The target is the regulatory protein RecX from a Flavobacteriales bacterium.

Target sequence: MSQQDLDRNLERAKRYCARQERAHQEVRDKLYQWGLHRGDVEGLLSRLISDGFLNESRFAEHYAVSKLRQKGWGRMKIEHMLRAKKVSLPCIRLALDAIDQNEYWEVLDQQLRRSWERTHARTGVRREGLVKRYLMSRGFEDEAIEEALTRLKETGEP

Starting minibinder: GKGGLSKSQQRLLKALAKEILDLVKEMQDDDLDIAEAKETFAEIQELFEEALKAAKGNKAMREFFKDLYRYIKKEYKRYIKQLKKKDAEDDEE

Folding the sequences together gives this model.
Amino acid sequence: MSQQDLDRNLERAKRYCARQERAHQEVRDKLYQWGLHRGDVEGLLSRLISDGFLNESRFAEHYAVSKLRQKGWGRMKIEHMLRAKKVSLPCIRLALDAIDQNEYWEVLDQQLRRSWERTHARTGVRREGLVKRYLMSRGFEDEAIEEALTRLKETGEP
Amino acid sequence: GKGGLSKSQQRLLKALAKEILDLVKEMQDDDLDIAEAKETFAEIQELFEEALKAAKGNKAMREFFKDLYRYIKKEYKRYIKQLKKKDAEDDEE
Repeated sequence: MSQQDLDRNLERAKRYCARQERAHQEVRDKLYQWGLHRGDVEGLLSRLISDGFLNESRFAEHYAVSKLRQKGWGRMKIEHMLRAKKVSLPCIRLALDAIDQNEYWEVLDQQLRRSWERTHARTGVRREGLVKRYLMSRGFEDEAIEEALTRLKETGEP
Repeated sequence: GKGGLSKSQQRLLKALAKEILDLVKEMQDDDLDIAEAKETFAEIQELFEEALKAAKGNKAMREFFKDLYRYIKKEYKRYIKQLKKKDAEDDEE
């Protein structure tokens, strides 16, 4: 590919990255779609990183906070999806650690209350089992769910 | 119990069907990307495998889950095509 073609693709990639935070693999895949080969793809990717257009730690943190707030996903589901996007384990751990713990509890409690209300026709251990299964599928940790259930029962919430 | 399924097995199958349909609704959310949709469908496939194991020996229930899977797989393929088309349109200037 000519240097002129590489320069055009670099500017195109900068605009692509400027529209939203992107994982490295998402940009890599887009460059392949544009017809670039591996050497040029990795070169442009490296340039985007060094110029600050692409930052996987920044992407992962934004992703984790956004998915918690918008989808009510717990840490395990957020991690699973970040792994599917080929985000590195260190970036994933930093992003999950950056989640505000009070906000995490607030979202978990909200999800728990919604699930509890939807299961009001059930009682006792069966109701708790259904709620726990649902919250685990949303990616919340077993220990966090059990603690949240204890708080719900102490407040006498329906 | 009924149809060779215990009450415990019947409750499990009902819960699995609900969980599958909840994941299908999540997959159809407009803000899921291709990677997220693929992983959500993988979760759906695991639930179908569990449901078919739990429905062993009940022909009607196994056919219900097999028919539901065929429908959901067709919807998944259509949704993935839509996401790929949208992705291609987004990179045009």

All structures here are computed, and each mutation's effect is inferred from the predicted interface rather than measured.

What does L16F+E36L+E39F+E50Q do to the starting design, the initial template? In binder helix 2, Glu36 meets the target's Tyr63, Lys67, Met81 and Lys85, and Glu39 hydrogen-bonds to its His80. Binder Glu50 pairs with target Arg133, which Leu16 in helix 1 grazes. The candidate scores far below the template and cannot be reliably positioned. Losing three acids beside a basic surface is a plausible cause.

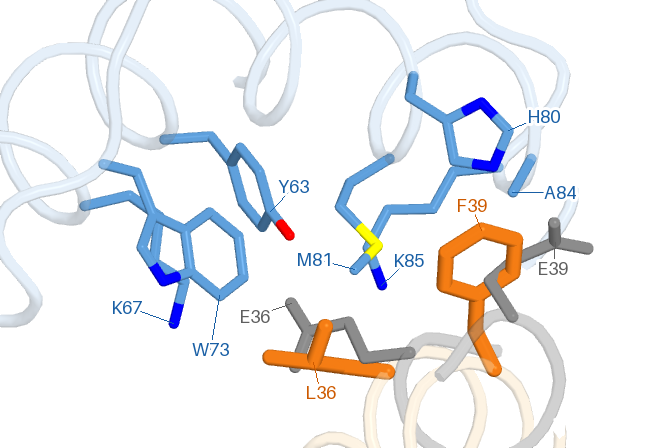
E36L+E39F near target Tyr63, Lys67, His80 and Met81, with old side chains gray, new ones orange and target residues blue. Dashes in these pictures mark polar contacts in a single prediction; the text counts only contacts that most of the models share.

How does A15V fare? Ala15, in binder helix 1, only brushes target Leu130. The mutation is predicted to boost binding and enters the template. Valine rests against target Thr119 and Leu130, so its extra methyl groups probably fill space that alanine leaves empty.

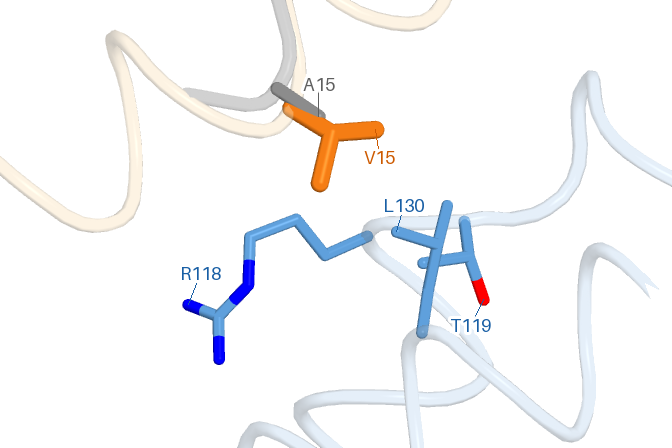
A15V near target Arg118, Thr119 and Leu130, with the old binder laid onto the new pose.

What about V15A+D22E+E26K+E93L? Besides removing that valine, it alters binder Asp22, paired with target Arg114 and Arg118, and binder Glu26, paired with target Arg138. The binder's terminal Glu93 has a backbone hydrogen bond with target Arg15. The set is expected to reduce affinity sharply, and no dependable pose emerges. A lysine facing Arg138 may be repelled, though the other mutations could contribute.

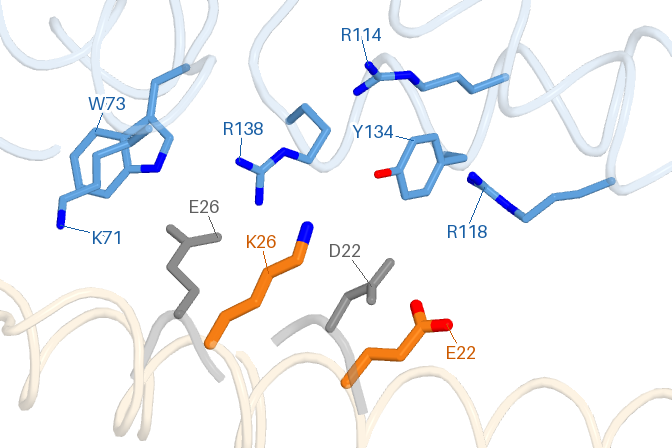
D22E+E26K near target Trp73, Arg114, Arg118 and Arg138.

What follows from S8D+D91G? Ser8 in binder helix 1 hydrogen-bonds to target Arg122, while Asp91 in the tail engages target Arg12, Lys30 and Trp34. The pair is predicted to stabilize the complex and is carried forward. Asp8 forms salt bridges with target Arg122 and Arg126, while Gly91 keeps only a backbone bond with Arg12, and binder Asp90 gains target Tyr16 and Arg22. The new charge pairs, a more flexible tail, or both may be responsible.

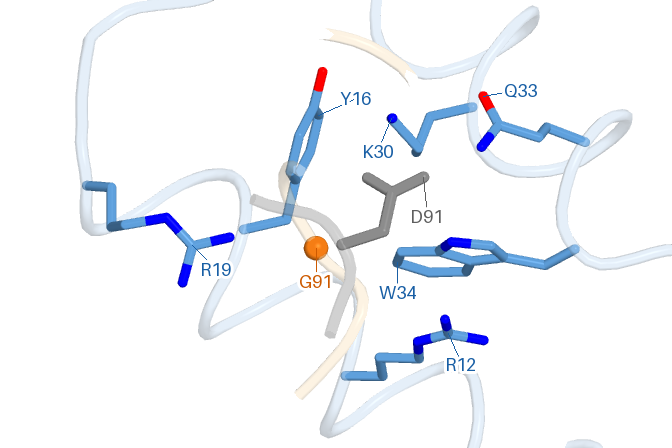
D91G near target Arg12, Lys30 and Trp34.

How does D22Y+E36K compare? Binder Asp22 pairs with target Arg114 and Arg118, and binder Glu36 with target Lys67. The mutations are predicted to diminish binding greatly, leaving the binder's placement uncertain. Both remove an acid from basic surroundings, and the new lysine probably adds repulsion.

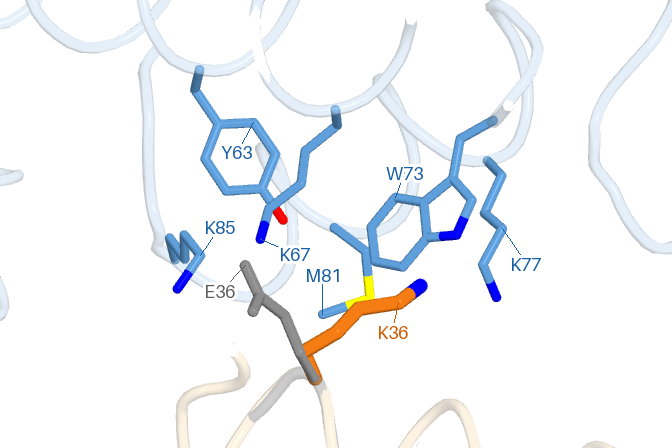
E36K near target Tyr63, Lys67 and Met81, with the candidate laid onto the template's pose.

What happens with D8T+E26M+L47V+G91Y? The binder's Asp8 and Glu26 bridge to target arginines, its helix 2 Leu47 skims target Arg133, and its Gly91 bonds with target Arg12. This candidate scores far below the template. The binder shifts, with Met26 against target Lys77, Tyr91 against target Arg12 and Tyr16, and no lasting contact for Thr8 or Val47. The lost salt bridges may outweigh the new packing.

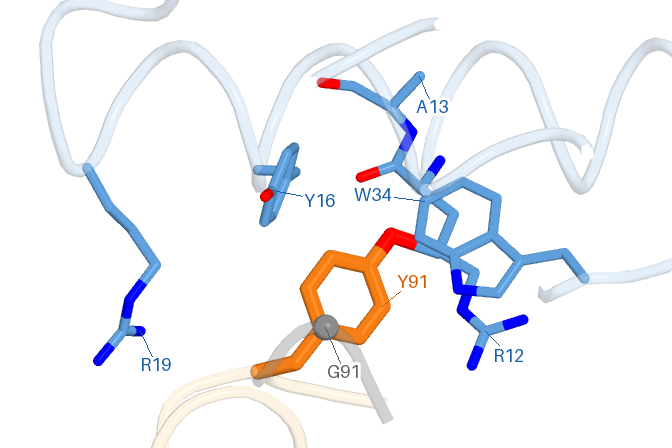
G91Y near target Arg12, Tyr16 and Trp34.

Where does R11E+L16Y+E39W+D87K land? Binder Arg11 lies against target Ala121, Leu16 grazes target Arg133, and Glu39 meets target His80 and Met81. Asp87, in binder helix 3, sits near the target's like-charged Glu26. The candidate is expected to enhance affinity and becomes the template. Trp39 spreads across target Lys77, His80 and Met81, Glu11 keeps the alanine contact, and binder Tyr16 remains peripheral. Lys87 retains a backbone bond with target Lys30, and binder Glu92 gains hydrogen bonds to target Gln33 and Trp34. Broader packing and better charge matching may both help, but no mutation is tested alone.

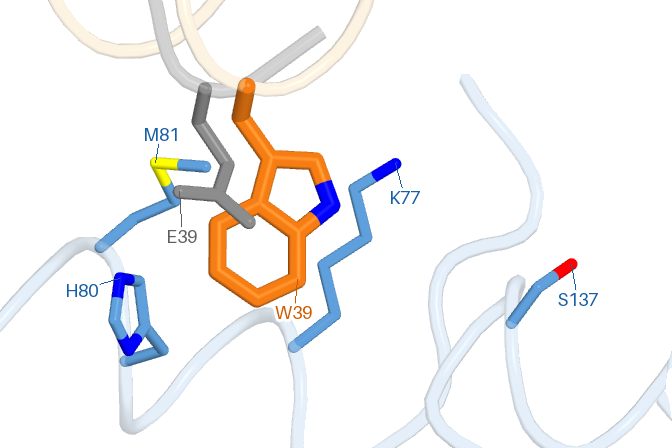
E39W near target Lys77, His80 and Met81.

What is the effect of E93Q? The binder's last residue now just skims target Arg19. The candidate scores about level with the template, which stays unchanged. Glutamine makes the same faint contact, suggesting that this charge matters little.

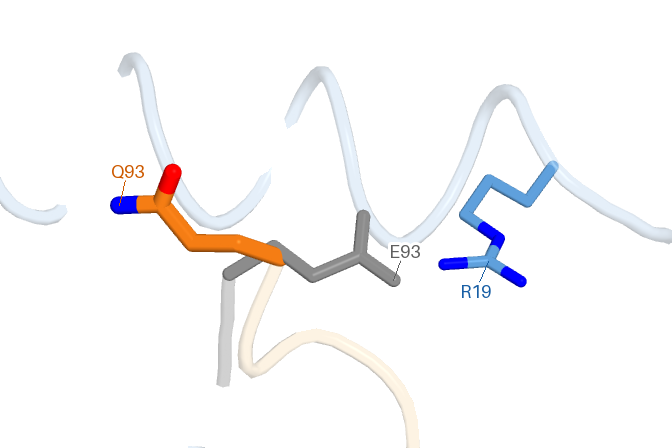
E93Q near target Arg19.

And L12Y+L32G+E36L+E92D? Binder Leu12 leans on target Leu130, and loop residue Leu32 grazes target Lys71. Binder Glu36 bonds with target Tyr63 and Lys67, and Glu92 with target Arg12, Gln33 and Trp34. The set is predicted to destabilize the complex severely. In a shifted pose, Tyr12 only brushes target Ala121, while Gly32 and Asp92 have no steady partner. Leu36 still touches target Trp73 and Met81 but cannot make glutamate's polar bonds. Several anchors probably loosen together.

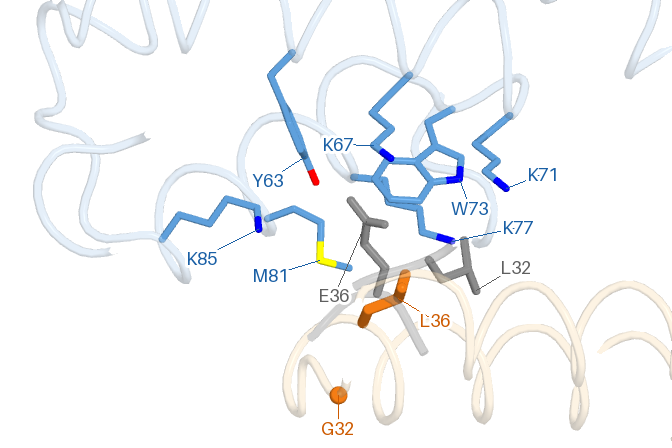
L32G+E36L near target Tyr63, Lys67, Lys71 and Trp73.

What does E43R+L47F do? In binder helix 2, Glu43 pairs with target Lys77 and Leu47 lies at the edge of target Arg133. The pair is predicted to diminish binding. Both new side chains meet target Ser137, and Phe47 also presses on Arg133, which trades binder Glu19 for Glu50. That exchange or the lost Lys77 bridge could explain the decline.

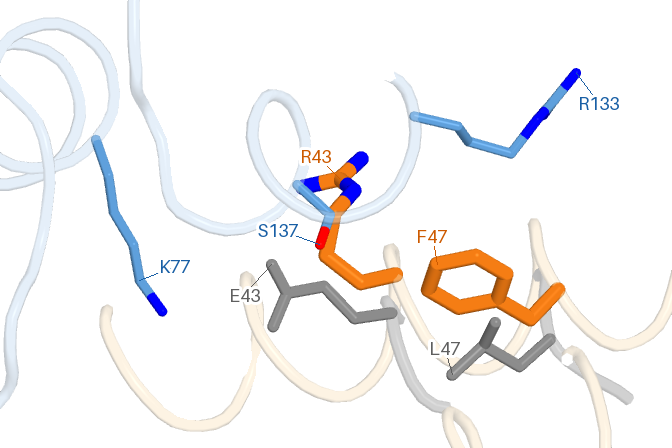
E43R+L47F near target Lys77, Arg133 and Ser137.

How does L47F fare alone? It replaces the same leucine beside target Arg133 but leaves binder Glu43 intact. It also scores below the template. The ring only grazes target Arg133 and Ser137, yet Arg133 again switches from binder Glu19 to Glu50. Bulk here seems to disturb a more useful neighboring salt bridge.

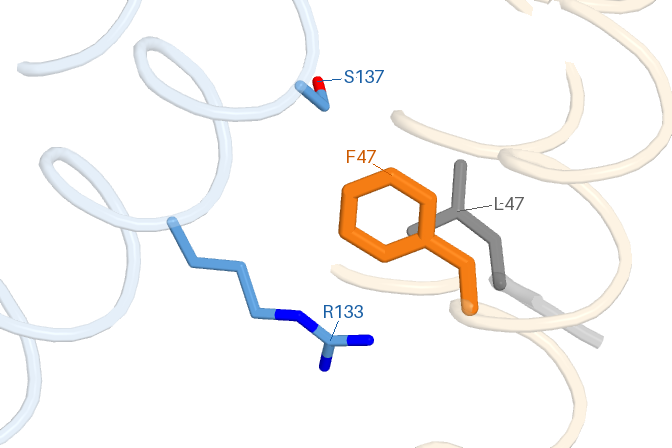
L47F near target Arg133 and Ser137.

What about E93D? This shortens the binder's terminal glutamate, which lightly touches target Arg19. Predicted binding is essentially unchanged, so the template stands. Asp93 gains a salt bridge with target Arg15, but such a bond at a presumably mobile chain end may be worth little.

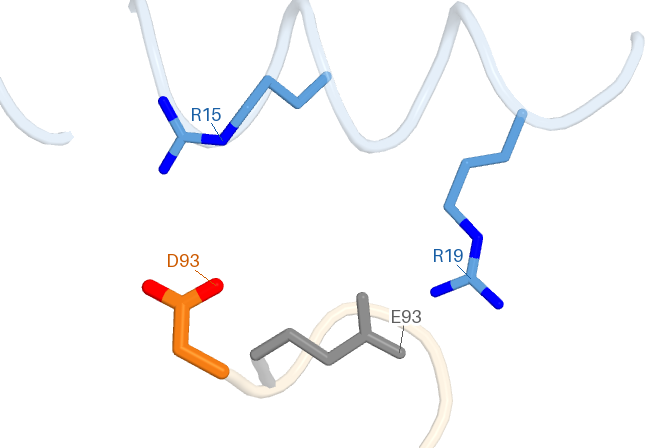
E93D near target Arg15 and Arg19.

What comes of E19V+E26W? Binder Glu19 bridges target Arg118 and Arg133 and touches Tyr134, while binder Glu26 pairs with target Arg138. The mutations are expected to reduce affinity greatly. Both new residues contact Tyr134, and Trp26 also lies against Arg138. Nonpolar contact apparently cannot replace charge pairing in this arginine-rich patch.

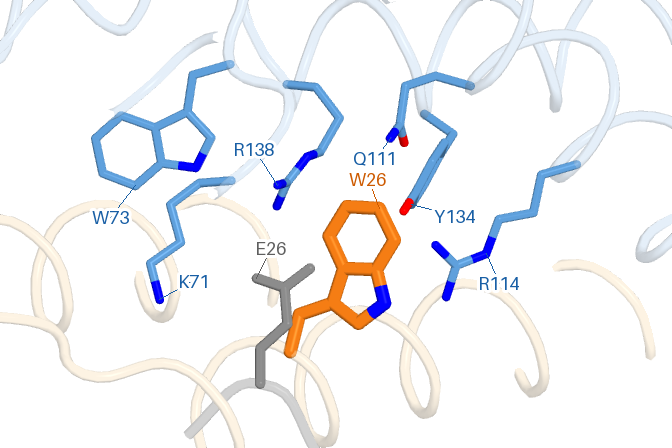
E26W near target Trp73, Tyr134 and Arg138.

How does E26Q+G91D compare? Binder Glu26 holds target Arg138, while Gly91 now only skims target Arg12, Tyr16, Arg19 and Trp34. The candidate scores far below the template. Gln26 offers Arg138 a hydrogen bond in place of a salt bridge, and binder Glu19 and Asp22 lose their bridges to target Arg118. Asp91 recovers its original contacts. A weakened charge network on helix 1 is a likely cause, although the restored aspartate may also cost something.

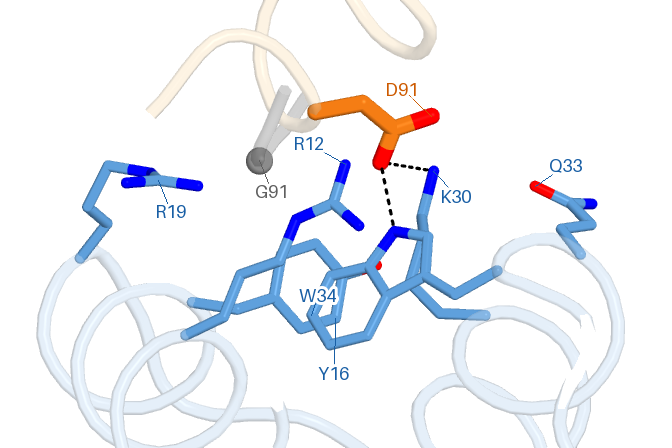
G91D near target Arg12, Lys30 and Trp34.

What happens with E19D+E36L? Binder Glu19 spans target Arg118 and Arg133, and binder Glu36 bonds with target Tyr63 and Lys67. The pair is predicted to destabilize the complex strongly. The shorter Asp19 reaches only Arg118, Leu36 keeps only its packing against target Trp73 and Met81, and the binder shifts, breaking its Asp8 salt bridges. A similar shift accompanies L12Y+L32G+E36L+E92D, suggesting that Glu36 helps set the pose.

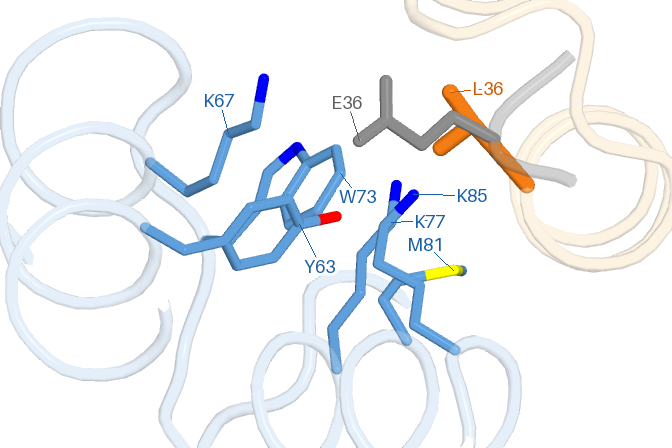
E36L near target Tyr63, Lys67, Trp73 and Met81.

Which design comes out best? The one carrying S8D+R11E+A15V+L16Y+E39W+D87K+D91G scores far above the start and has a confidently predicted interface.

Its sequence: GKGGLSKDQQELLKVYAKEILDLVKEMQDDDLDIAEAKWTFAEIQELFEEALKAAKGNKAMREFFKDLYRYIKKEYKRYIKQLKKKKAEDGEE

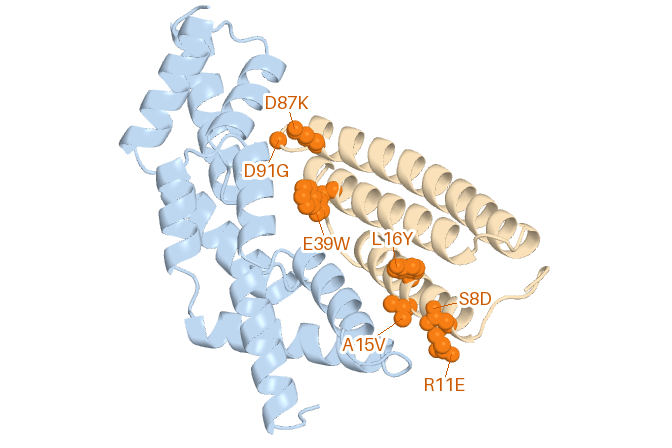
The final complex, with the target pale blue, the binder pale orange and side chains that differ from the start as orange spheres.

What does this target want from a binder? The predictions favor acids that can reach its many basic residues. On binder helix 1, Asp8 meets target Arg122 and Arg126, while Glu19, Asp22 and Glu26 engage the target's Arg114, Arg118, Arg133 and Arg138. On binder helix 2, Glu36 holds target Tyr63 and Lys67, and Glu43 pairs with target Lys77.

Between these charges, the predictions favor a small branched side chain at binder position 15, the only gain traced to a single mutation. The best design also sets Leu12 against target Leu130 and the broad ring of Trp39 over target His80 and Met81. Its tail attaches through Asp90 and Glu92 with glycine between them, while position 93 tolerates glutamine or aspartate.

The predictions disfavor phenylalanine at binder position 47. They also argue against replacing the binder's glutamates at 19, 26 and 36, since every candidate that does so scores far below its template, although each carries more than one mutation.